Interviewer: The surface in question takes in a helix, the strands beside it and an arginine-bearing loop, mixing exposed hydrophobic side chains with charged ones. It belongs to a MarR family transcriptional regulator from Phyllobacteriaceae.

The target sequence is: MSNIVYPVNGLKPNMIATKDQPGTQIDHGMLHDLVGHLLRHAFNRGQATFAEVFDGDGITSLQFMILELISRNPGISHSRISRGVGAAPSVVTTTLKPLLVDGTIAVTPSTRDRRVICYHMTESGELWFKGLRPKIEACEDLFARGLNPDERQELLRLLRILSDI

The starting design, a 68-residue minibinder, is: EEEEEEEELEEFFEEMIQEFYKEFQKMKEEIQKKGGGGHKSSEKLKAVQKQFEQFKAAYEEMLAALKQ

Predicted structure:
């Protein structure tokens, strides 16, 4: 049995078809053993899931997270929001702008720190956000549908350790 | 360092003032397209104006505190 070597002229399907066929899974190599790589892919899928579930609600995932922080921590400062969601202060500013204009949140005067901008949920903002909260459970169910309940709880436990929040 | 923080705060408030003016202009154009102030359009404009006045008052209080 002899090895047949075809010239590289672009008309040799065996040489091309054996390496990169449509529908073939990518070989991730060592990346499959890297937590950060897997987390990035899981995060991207989670973002897509949020967009699908909240389609038409006029809210981004970052807006949702910021509103939850403000609702749970009335009077929270801009810097504490930034740390709490893991986003740069300028990103928080951009995200907060429409929420201030439409009256979902309002500025809270600080009594102890003269240089701090603080926020609270308005009454109408709380009512609107309360209606949205149940959809986050549907979003988590869809995102984690490949895990049974014990695996979900173990994943949450491990992620809390890894993120150190 | 204090001057840098004050400048950053002033920039934030100035940006927000501009966002409120954009929303006012948008609502004004919507009212004109509908042939005058419908009740719901007028209520939305009043609500946005109320939010702006509350925001402006908070800004003025913060500026006064910074001068101390």
């Amino acid at each position: 049995m002899s090895n047949i070597v075809y010239p590289v002229n672009g008309l040799k399907p065996n040489m091309i078809a054996t390496k990169d066929q449509p529908g073939t899974q990518i070989d991730h190599g060592m990346l499959h053993d890297l937590v950060g790589h897997l987390l990035r892919h899981a995060f991207n899928r989670g973002q897509a899931t949020f967009a699908e579930v909240f389609d038409g609600d006029g809210i981004t995932s970052l807006q949702f997270m910021i509103l939850e922080l403000i609702s749970r921590n009335p009077g929270i400062s801009h810097s504490r929001i930034s740390r709490g969601v893991g986003a740069a202060p300028s990103v928080v500013t951009t995200t907060l702008k429409p929420l201030l204009v439409d009256g979902t949140i309002a500025v809270t005067p600080s009594t102890r720190d003269r240089r701090v901008i603080c926020y609270h949920m308005t009454e109408s903002g709380e009512l609107w956000f309360k209606g949205l909260r149940p959809k986050i459970e549907a979003c988590e169910d869809l995102f984690a549908r490949g895990l049974n309940p014990d695996e979900r709880q173990e994943l949450l436990r491990l992620l809390r350790i890894l993120s150190d929040i | 360092e204090e001057e840098e923080e004050e400048e950053e705060l002033e920039e934030f408030f100035e940006e927000m003032i501009q966002e409120f003016y954009k929303e006012f202009q948008k609502m004004k154009e919507e009212i004109q397209k509908k042939g005058g102030g419908g009740h719901k359009s007028s209520e939305k404009l009043k609500a946005v104006q109320k939010q702006f006045e509350q925001f402006k008052a908070a800004y003025e209080e913060m500026l006064a505190a910074l001068k101390q």

What do we know about the pair?

Designer: Every structure and binding effect here is computed, with no experimental measurement behind it. The starting design has no reliably predicted position on the target. It serves as the current lead, the best design so far, against which a new design is judged.

Interviewer: Does a design with F20K and L66Y retain, exceed or fall short of the starting design's binding?

Designer: It falls short in the prediction. Binder Phe20, in the first helix, trades an aromatic ring for a positive charge, while Leu66, in the second, becomes larger and more polar. Neither design has a dependable placement, so contacts cannot explain the loss. Both mutations are dropped.

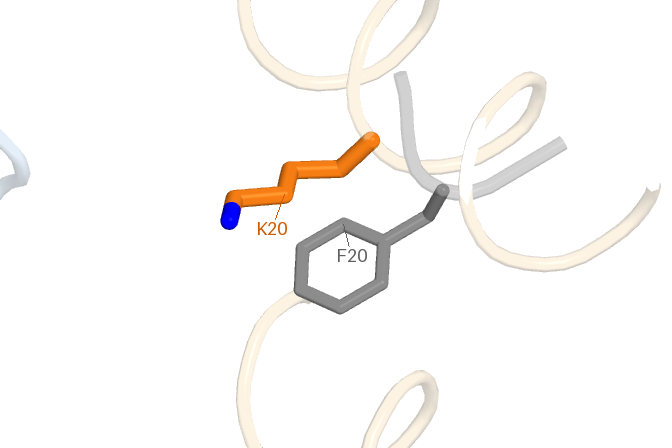
F20K, with the old binder overlaid on the new pose, the old side chain gray and the new orange; target residues, blue in close-ups, are too distant to appear. Each close-up shows one of several predicted models, with close polar atoms joined by dashes; only those that persist from model to model count as bonds in the text.

Interviewer: Suppose F13V, E15R, E19I and F20Y go in together. What happens to binding?

Designer: It is predicted to weaken. The binder's first helix loses an aromatic ring and two negative charges, and gains a positive charge and a hydroxyl. The binding position remains uncertain, and no single mutation can be blamed. The starting design stays.

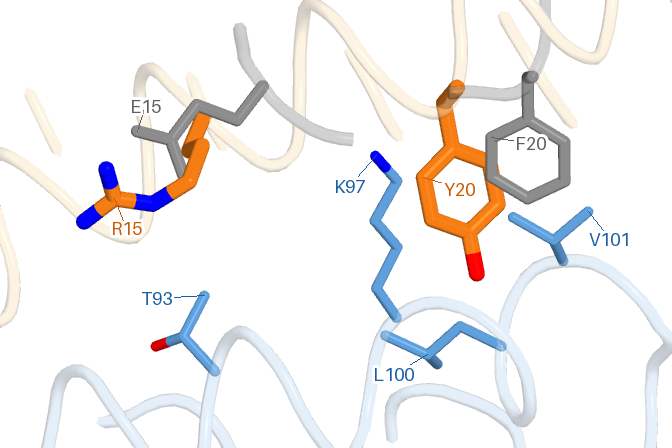
F20Y and E15R, with target Thr93, Lys97, Leu100 and Val101.

Interviewer: Does M16P compromise binding relative to the current lead?

Designer: Yes, modelled binding suffers, so Met16 stays in the binder. There are no trustworthy contacts to compare, but proline lacks the backbone hydrogen a helix uses for hydrogen bonding, so it may distort the first helix.

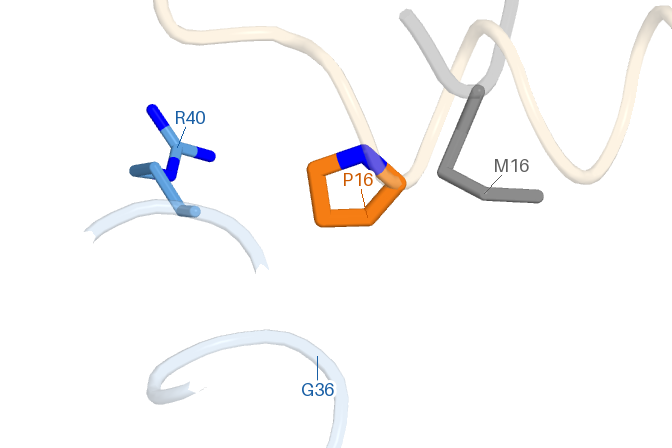
M16P, with the old binder overlaid on the new pose, beside target Gly36 and Arg40.

Interviewer: How would F55L change engagement with the target?

Designer: It weakens predicted engagement and is set aside. Leucine keeps this spot on the binder's second helix hydrophobic but offers less surface than phenylalanine. With neither version placed reliably, the cause stays open.

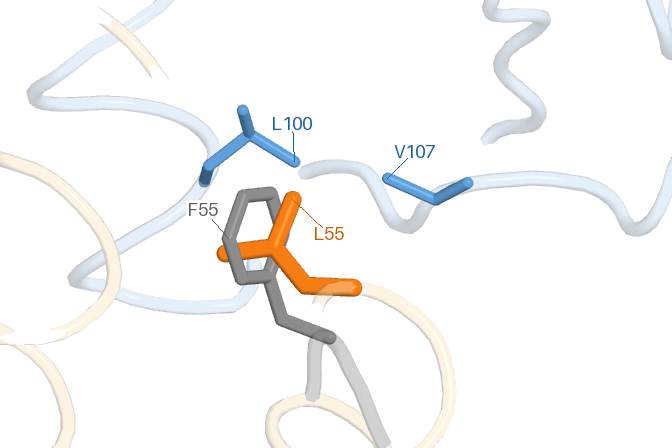
F55L, with target Leu100 and Val107.

Interviewer: What consequence do E23K and A58V have for binding?

Designer: Predicted binding becomes stronger, and a well-defined complex emerges. In the binder's first helix, Lys23 rests against target Val101 and forms a salt bridge with target Asp102. In its second, Val58 meets target Val107 and Pro109.

The old glutamate would plausibly repel that aspartate, and valine offers the hydrophobic strand more surface than alanine does. Either or both could account for the gain. This design becomes the current lead.

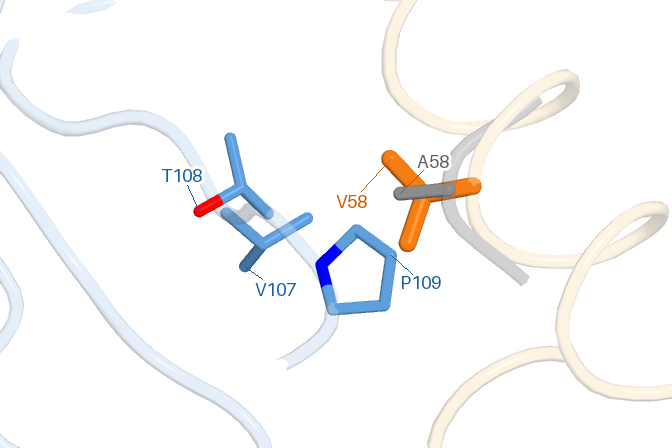
A58V, with target Val107, Thr108 and Pro109.

Interviewer: What do E2D, M16W, F20I and V48F do to the interaction?

Designer: They loosen it greatly in the model, and all are discarded. In the current lead, binder Glu2 pairs with target Arg115, binder Met16 lies against target Lys97 and Leu100, and binder Phe20 covers target Val101, which binder Val48 only grazes. The new design has no clear placement. Tryptophan may be too bulky at position 16, though its effect is not isolated.

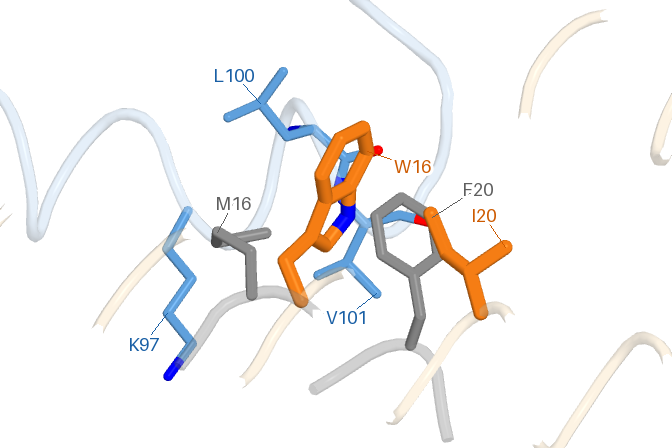
M16W and F20I, with target Lys97, Leu100 and Val101.

Interviewer: Does a design with E2Q, L9Y, E15K and A65D match, beat or trail the current lead?

Designer: It trails in predicted binding and loses its defined position, so the lead stands. Binder Glu2 and Glu15 give up salt bridges to target Arg115 and Lys97. Tyrosine replaces a leucine lying against target Arg115 and Ile117, and aspartate replaces an alanine beside target Arg114. Repulsion between binder Lys15 and target Lys97 is one possible contributor.

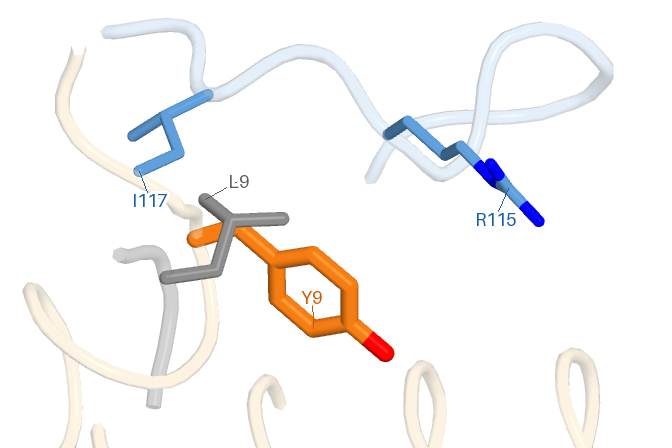
L9Y, with target Arg115 and Ile117.

Interviewer: Suppose the binder takes L9V, E15Y, F20M and V58I. What follows?

Designer: Binding is expected to weaken sharply, and none is kept. All four alter contact residues: binder Leu9 at target Arg115 and Ile117, binder Glu15 at target Lys97, binder Phe20 at target Val101, and binder Val58 at target Val107 and Pro109. No dependable complex remains. Losing a salt bridge while reshaping three hydrophobic contacts may be too much together.

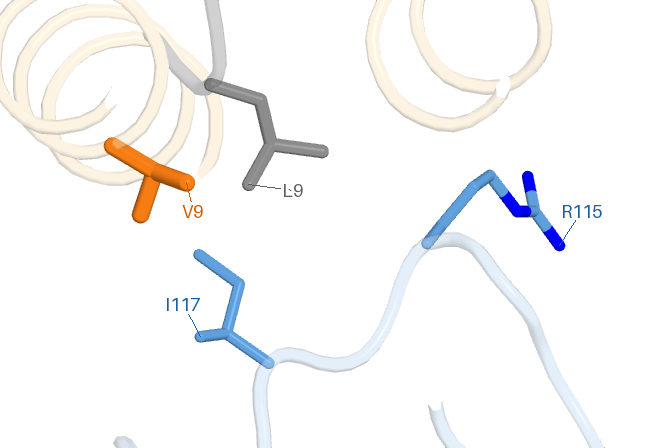
L9V, with target Arg115 and Ile117.

Interviewer: Do E2R and F55L compromise binding?

Designer: Yes, severely, according to the prediction, and the placement becomes uncertain. Arginine puts a like charge where binder Glu2 pairs with target Arg115, and leucine removes the ring that binder Phe55 sets against target Val107. F55L also loses on its own in the starting design, which suggests the ring matters. Neither is carried forward.

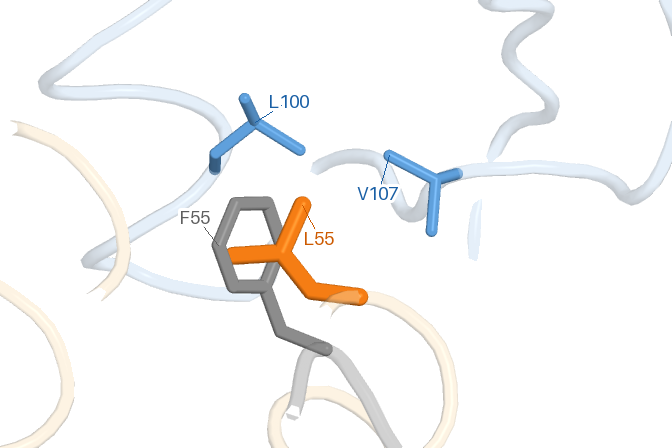
F55L, with target Leu100 and Val107.

Interviewer: How does Q51E affect engagement?

Designer: Computed engagement weakens, so the current lead stays. Binder Gln51, in the second helix, sits against Gly103 in a target loop, whereas the glutamate version has no reliable position. The side chains are similar in shape, so charge is the likely problem, perhaps because target Asp102 is nearby.

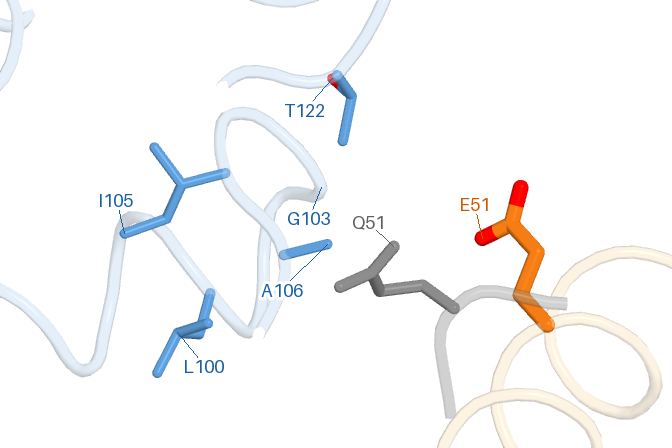
Q51E, with target Leu100, Gly103, Ile105, Ala106 and Thr122.

Interviewer: What consequence does E19L have?

Designer: Essentially none for predicted binding. Binder Glu19 only brushes target Val101, while leucine lies against both Val101 and Lys97. Elsewhere, binder Phe12 reaches target Lys97 and binder Met62 reaches target Ile117, but binder Gln51 leaves target Gly103. The added contacts bring no net advantage, and the mutation is not adopted.

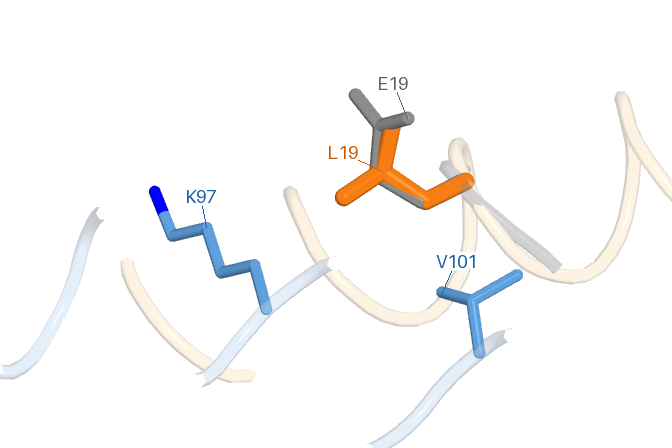
E19L, with target Lys97 and Val101.

Interviewer: Tell me what M16V does to the interaction.

Designer: It tightens the modelled interaction and joins the current lead. Methionine touches target Lys97 and Leu100, and valine keeps only Leu100. Meanwhile, binder Phe12 meets target Lys97 and binder Lys23 hydrogen-bonds to the backbone of target Val101, although binder Gln51 loses target Gly103. A compact hydrophobic side chain may let the first helix settle more snugly.

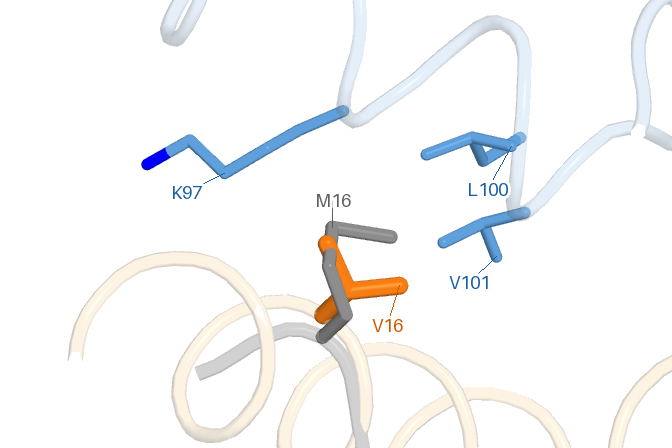
M16V, with target Lys97, Leu100 and Val101.

Interviewer: With E19Q and Q54H, does the design retain, exceed or fall short of the current lead's binding?

Designer: It exceeds it in the prediction, and both mutations are kept. Binder Gln19 rests on target Val101, which glutamate hardly reaches. At binder position 54, glutamine has no consistent partner, but histidine hydrogen-bonds to the backbone of target Val107. That bond may anchor the second helix to the strand, though the two effects cannot be separated.

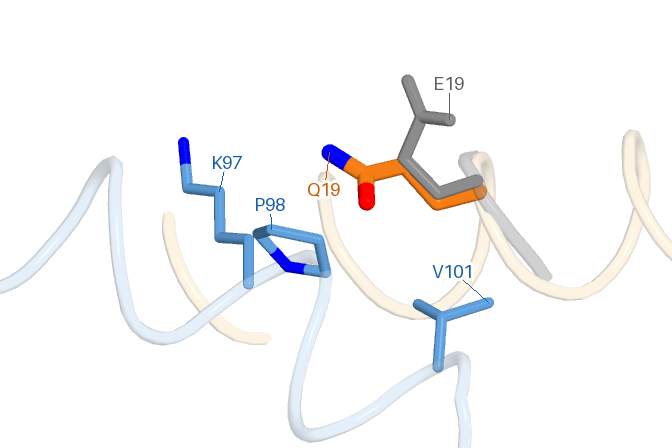
E19Q, with target Lys97, Pro98 and Val101.

Interviewer: Suppose K40V is introduced. What happens?

Designer: Little change in binding is predicted. Neither lysine nor valine at this position in the binder's second helix makes lasting contact with the target, which probably explains the indifference. The current lead keeps its lysine.

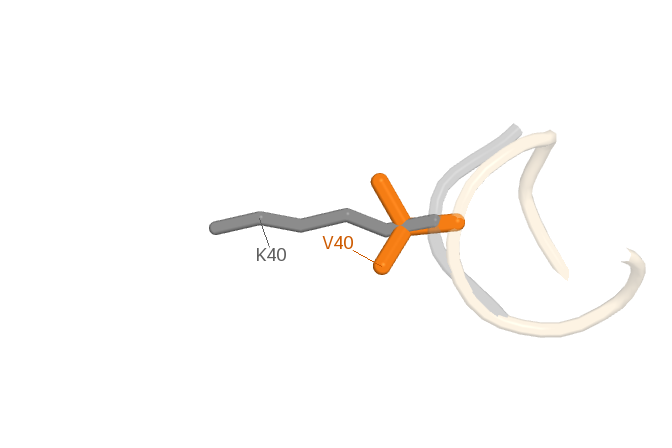
K40V, with no target residue near enough to show.

Interviewer: Do E5P, F20Y, Q51N and F55H compromise binding?

Designer: Yes, predicted binding drops steeply, with no clear placement left, and the set is rejected. Proline removes binder Glu5's salt bridge to target Arg115, and asparagine shortens the side chain at target Gly103. The binder phenylalanines covering target Val101 and Val107 both become more polar, which may suit those hydrophobic partners poorly. The loss cannot be pinned on one mutation.

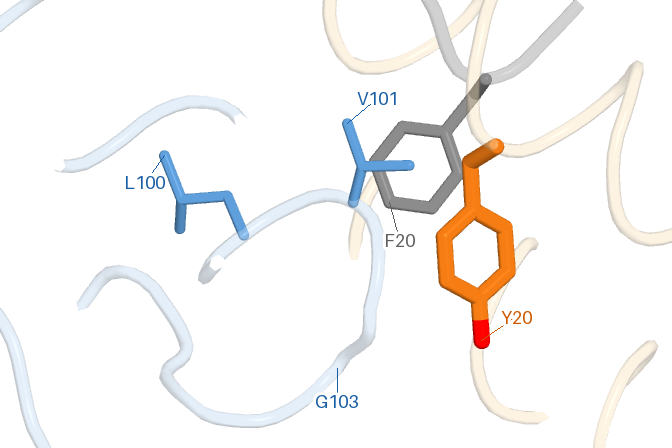
F20Y, with target Leu100, Val101 and Gly103.

Interviewer: How would E14R and Q19L change engagement?

Designer: They leave modelled engagement about the same, and neither is kept. Binder position 14 has no stable target partner with either charge. Leucine at binder position 19 touches target Lys97 as well as the Val101 that glutamine already reaches, but again brings no evident benefit.

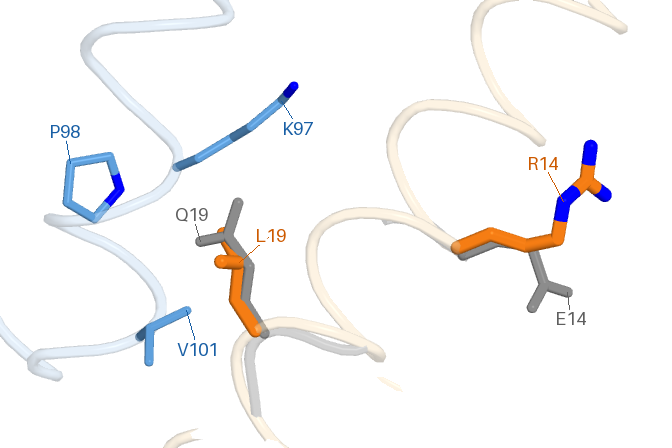
Q19L and E14R, with target Lys97, Pro98 and Val101.

Interviewer: What consequence do E2M, E5Q, F55N and E61M have?

Designer: Computed binding becomes much weaker and the complex is no longer well defined, so the lead is unchanged. Binder Glu2 and Glu5 lose the charges that pair with target Arg115, and a small polar side chain replaces the ring on target Val107. Those changes seem likelier causes than replacing binder Glu61, which only skims target Pro109.

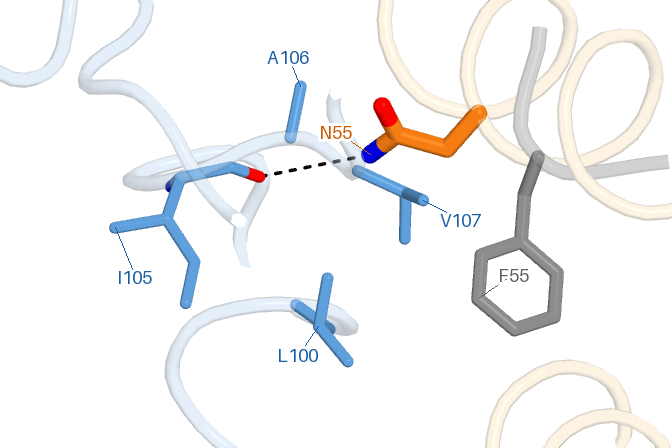
F55N, with target Leu100, Ile105, Ala106 and Val107.

Interviewer: What do L9K, Q51N, M62V and L66M do to the interaction?

Designer: They tighten it in the prediction, and all four enter the current lead. Where binder Leu9 leans on target Arg115 and Ile117, lysine keeps the Arg115 contact and hydrogen-bonds to its backbone. Binder Asn51 exchanges glutamine's contact with target Gly103 for a hydrogen bond to the backbone of target Val101. Binder Val62 fits against target Pro109 and Arg115, whereas methionine only grazes target Arg114. Binder Met66 touches target Arg115, as leucine does.

Elsewhere, binder Phe12 gains target His78, binder Glu61 gains target Pro109, and binder Lys23 pairs again with target Asp102. Binder Glu2 loses its salt bridge, and binder Phe12 and Glu15 lose their packing against target Lys97. The backbone bonds may help, but the credit belongs to the group. Q51N also appears in a rejected design, which shows how little a combination says about each member.

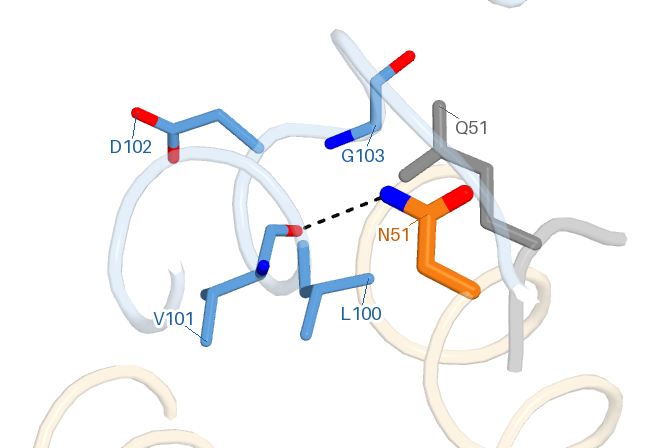
Q51N, with target Leu100, Val101, Asp102 and Gly103.

Interviewer: Does the E2P design match, beat or trail the current lead?

Designer: It roughly matches it in predicted binding and is not adopted. Binder Glu2, in the loop at the start of the chain, now has no persistent partner, and proline only brushes target Ser79 and Arg83. There seems little to lose or gain there.

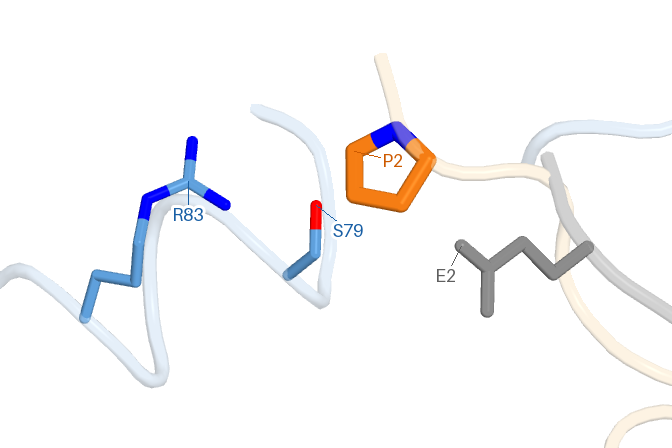
E2P, with the old binder overlaid on the new pose, beside target Ser79 and Arg83.

Interviewer: Which design comes out best overall?

Designer: The one carrying L9K, M16V, E19Q, E23K, Q51N, Q54H, A58V, M62V and L66M. It is predicted to bind far better than the start, with a confidently modelled interface.

Its sequence is: EEEEEEEEKEEFFEEVIQQFYKKFQKMKEEIQKKGGGGHKSSEKLKAVQKNFEHFKAVYEEVLAAMKQ

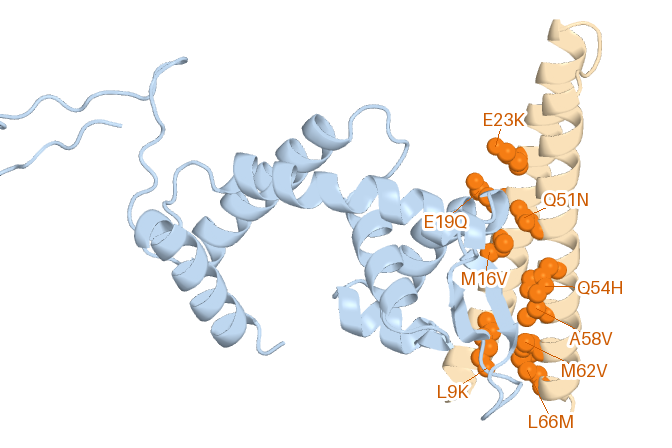
The whole final complex, with the target pale blue, the binder pale orange and side chains that differ from the start as orange spheres.

Interviewer: What does this target want from a binder?

Designer: The predictions favor two helices with a hydrophobic center. On the binder's first helix, compact Val16 meets target Leu100 and aromatic Phe20 covers target Val101. Binder Phe12 and Phe13 share target Ile117, with the former also reaching target His78, Thr93 and Tyr119. On the second helix, aromatic Phe55 and the smaller Val58 and Val62 cover the target strand from Val107 to Pro109, while binder Ala65 and Met66 rest against the arginine loop.

Around that center, the predictions favor complementary charges: binder Glu15, Lys23 and Glu61 opposite target Lys97, Asp102 and Arg114, respectively. They also favor polar side chains that reach the target's backbone, as binder Lys9, Asn51 and His54 do, although these arrive alongside other mutations.

Single mutations argue against proline at binder position 16, a negative charge at 51 and leucine in place of the ring at 55. Combinations suggest, less firmly, keeping binder Glu15 and Phe20. Extra hydrophobic contact at binder position 19 brings no predicted gain, whereas a smaller hydrophobic side chain at 16 does, so fit appears to matter more than simply touching more of the target.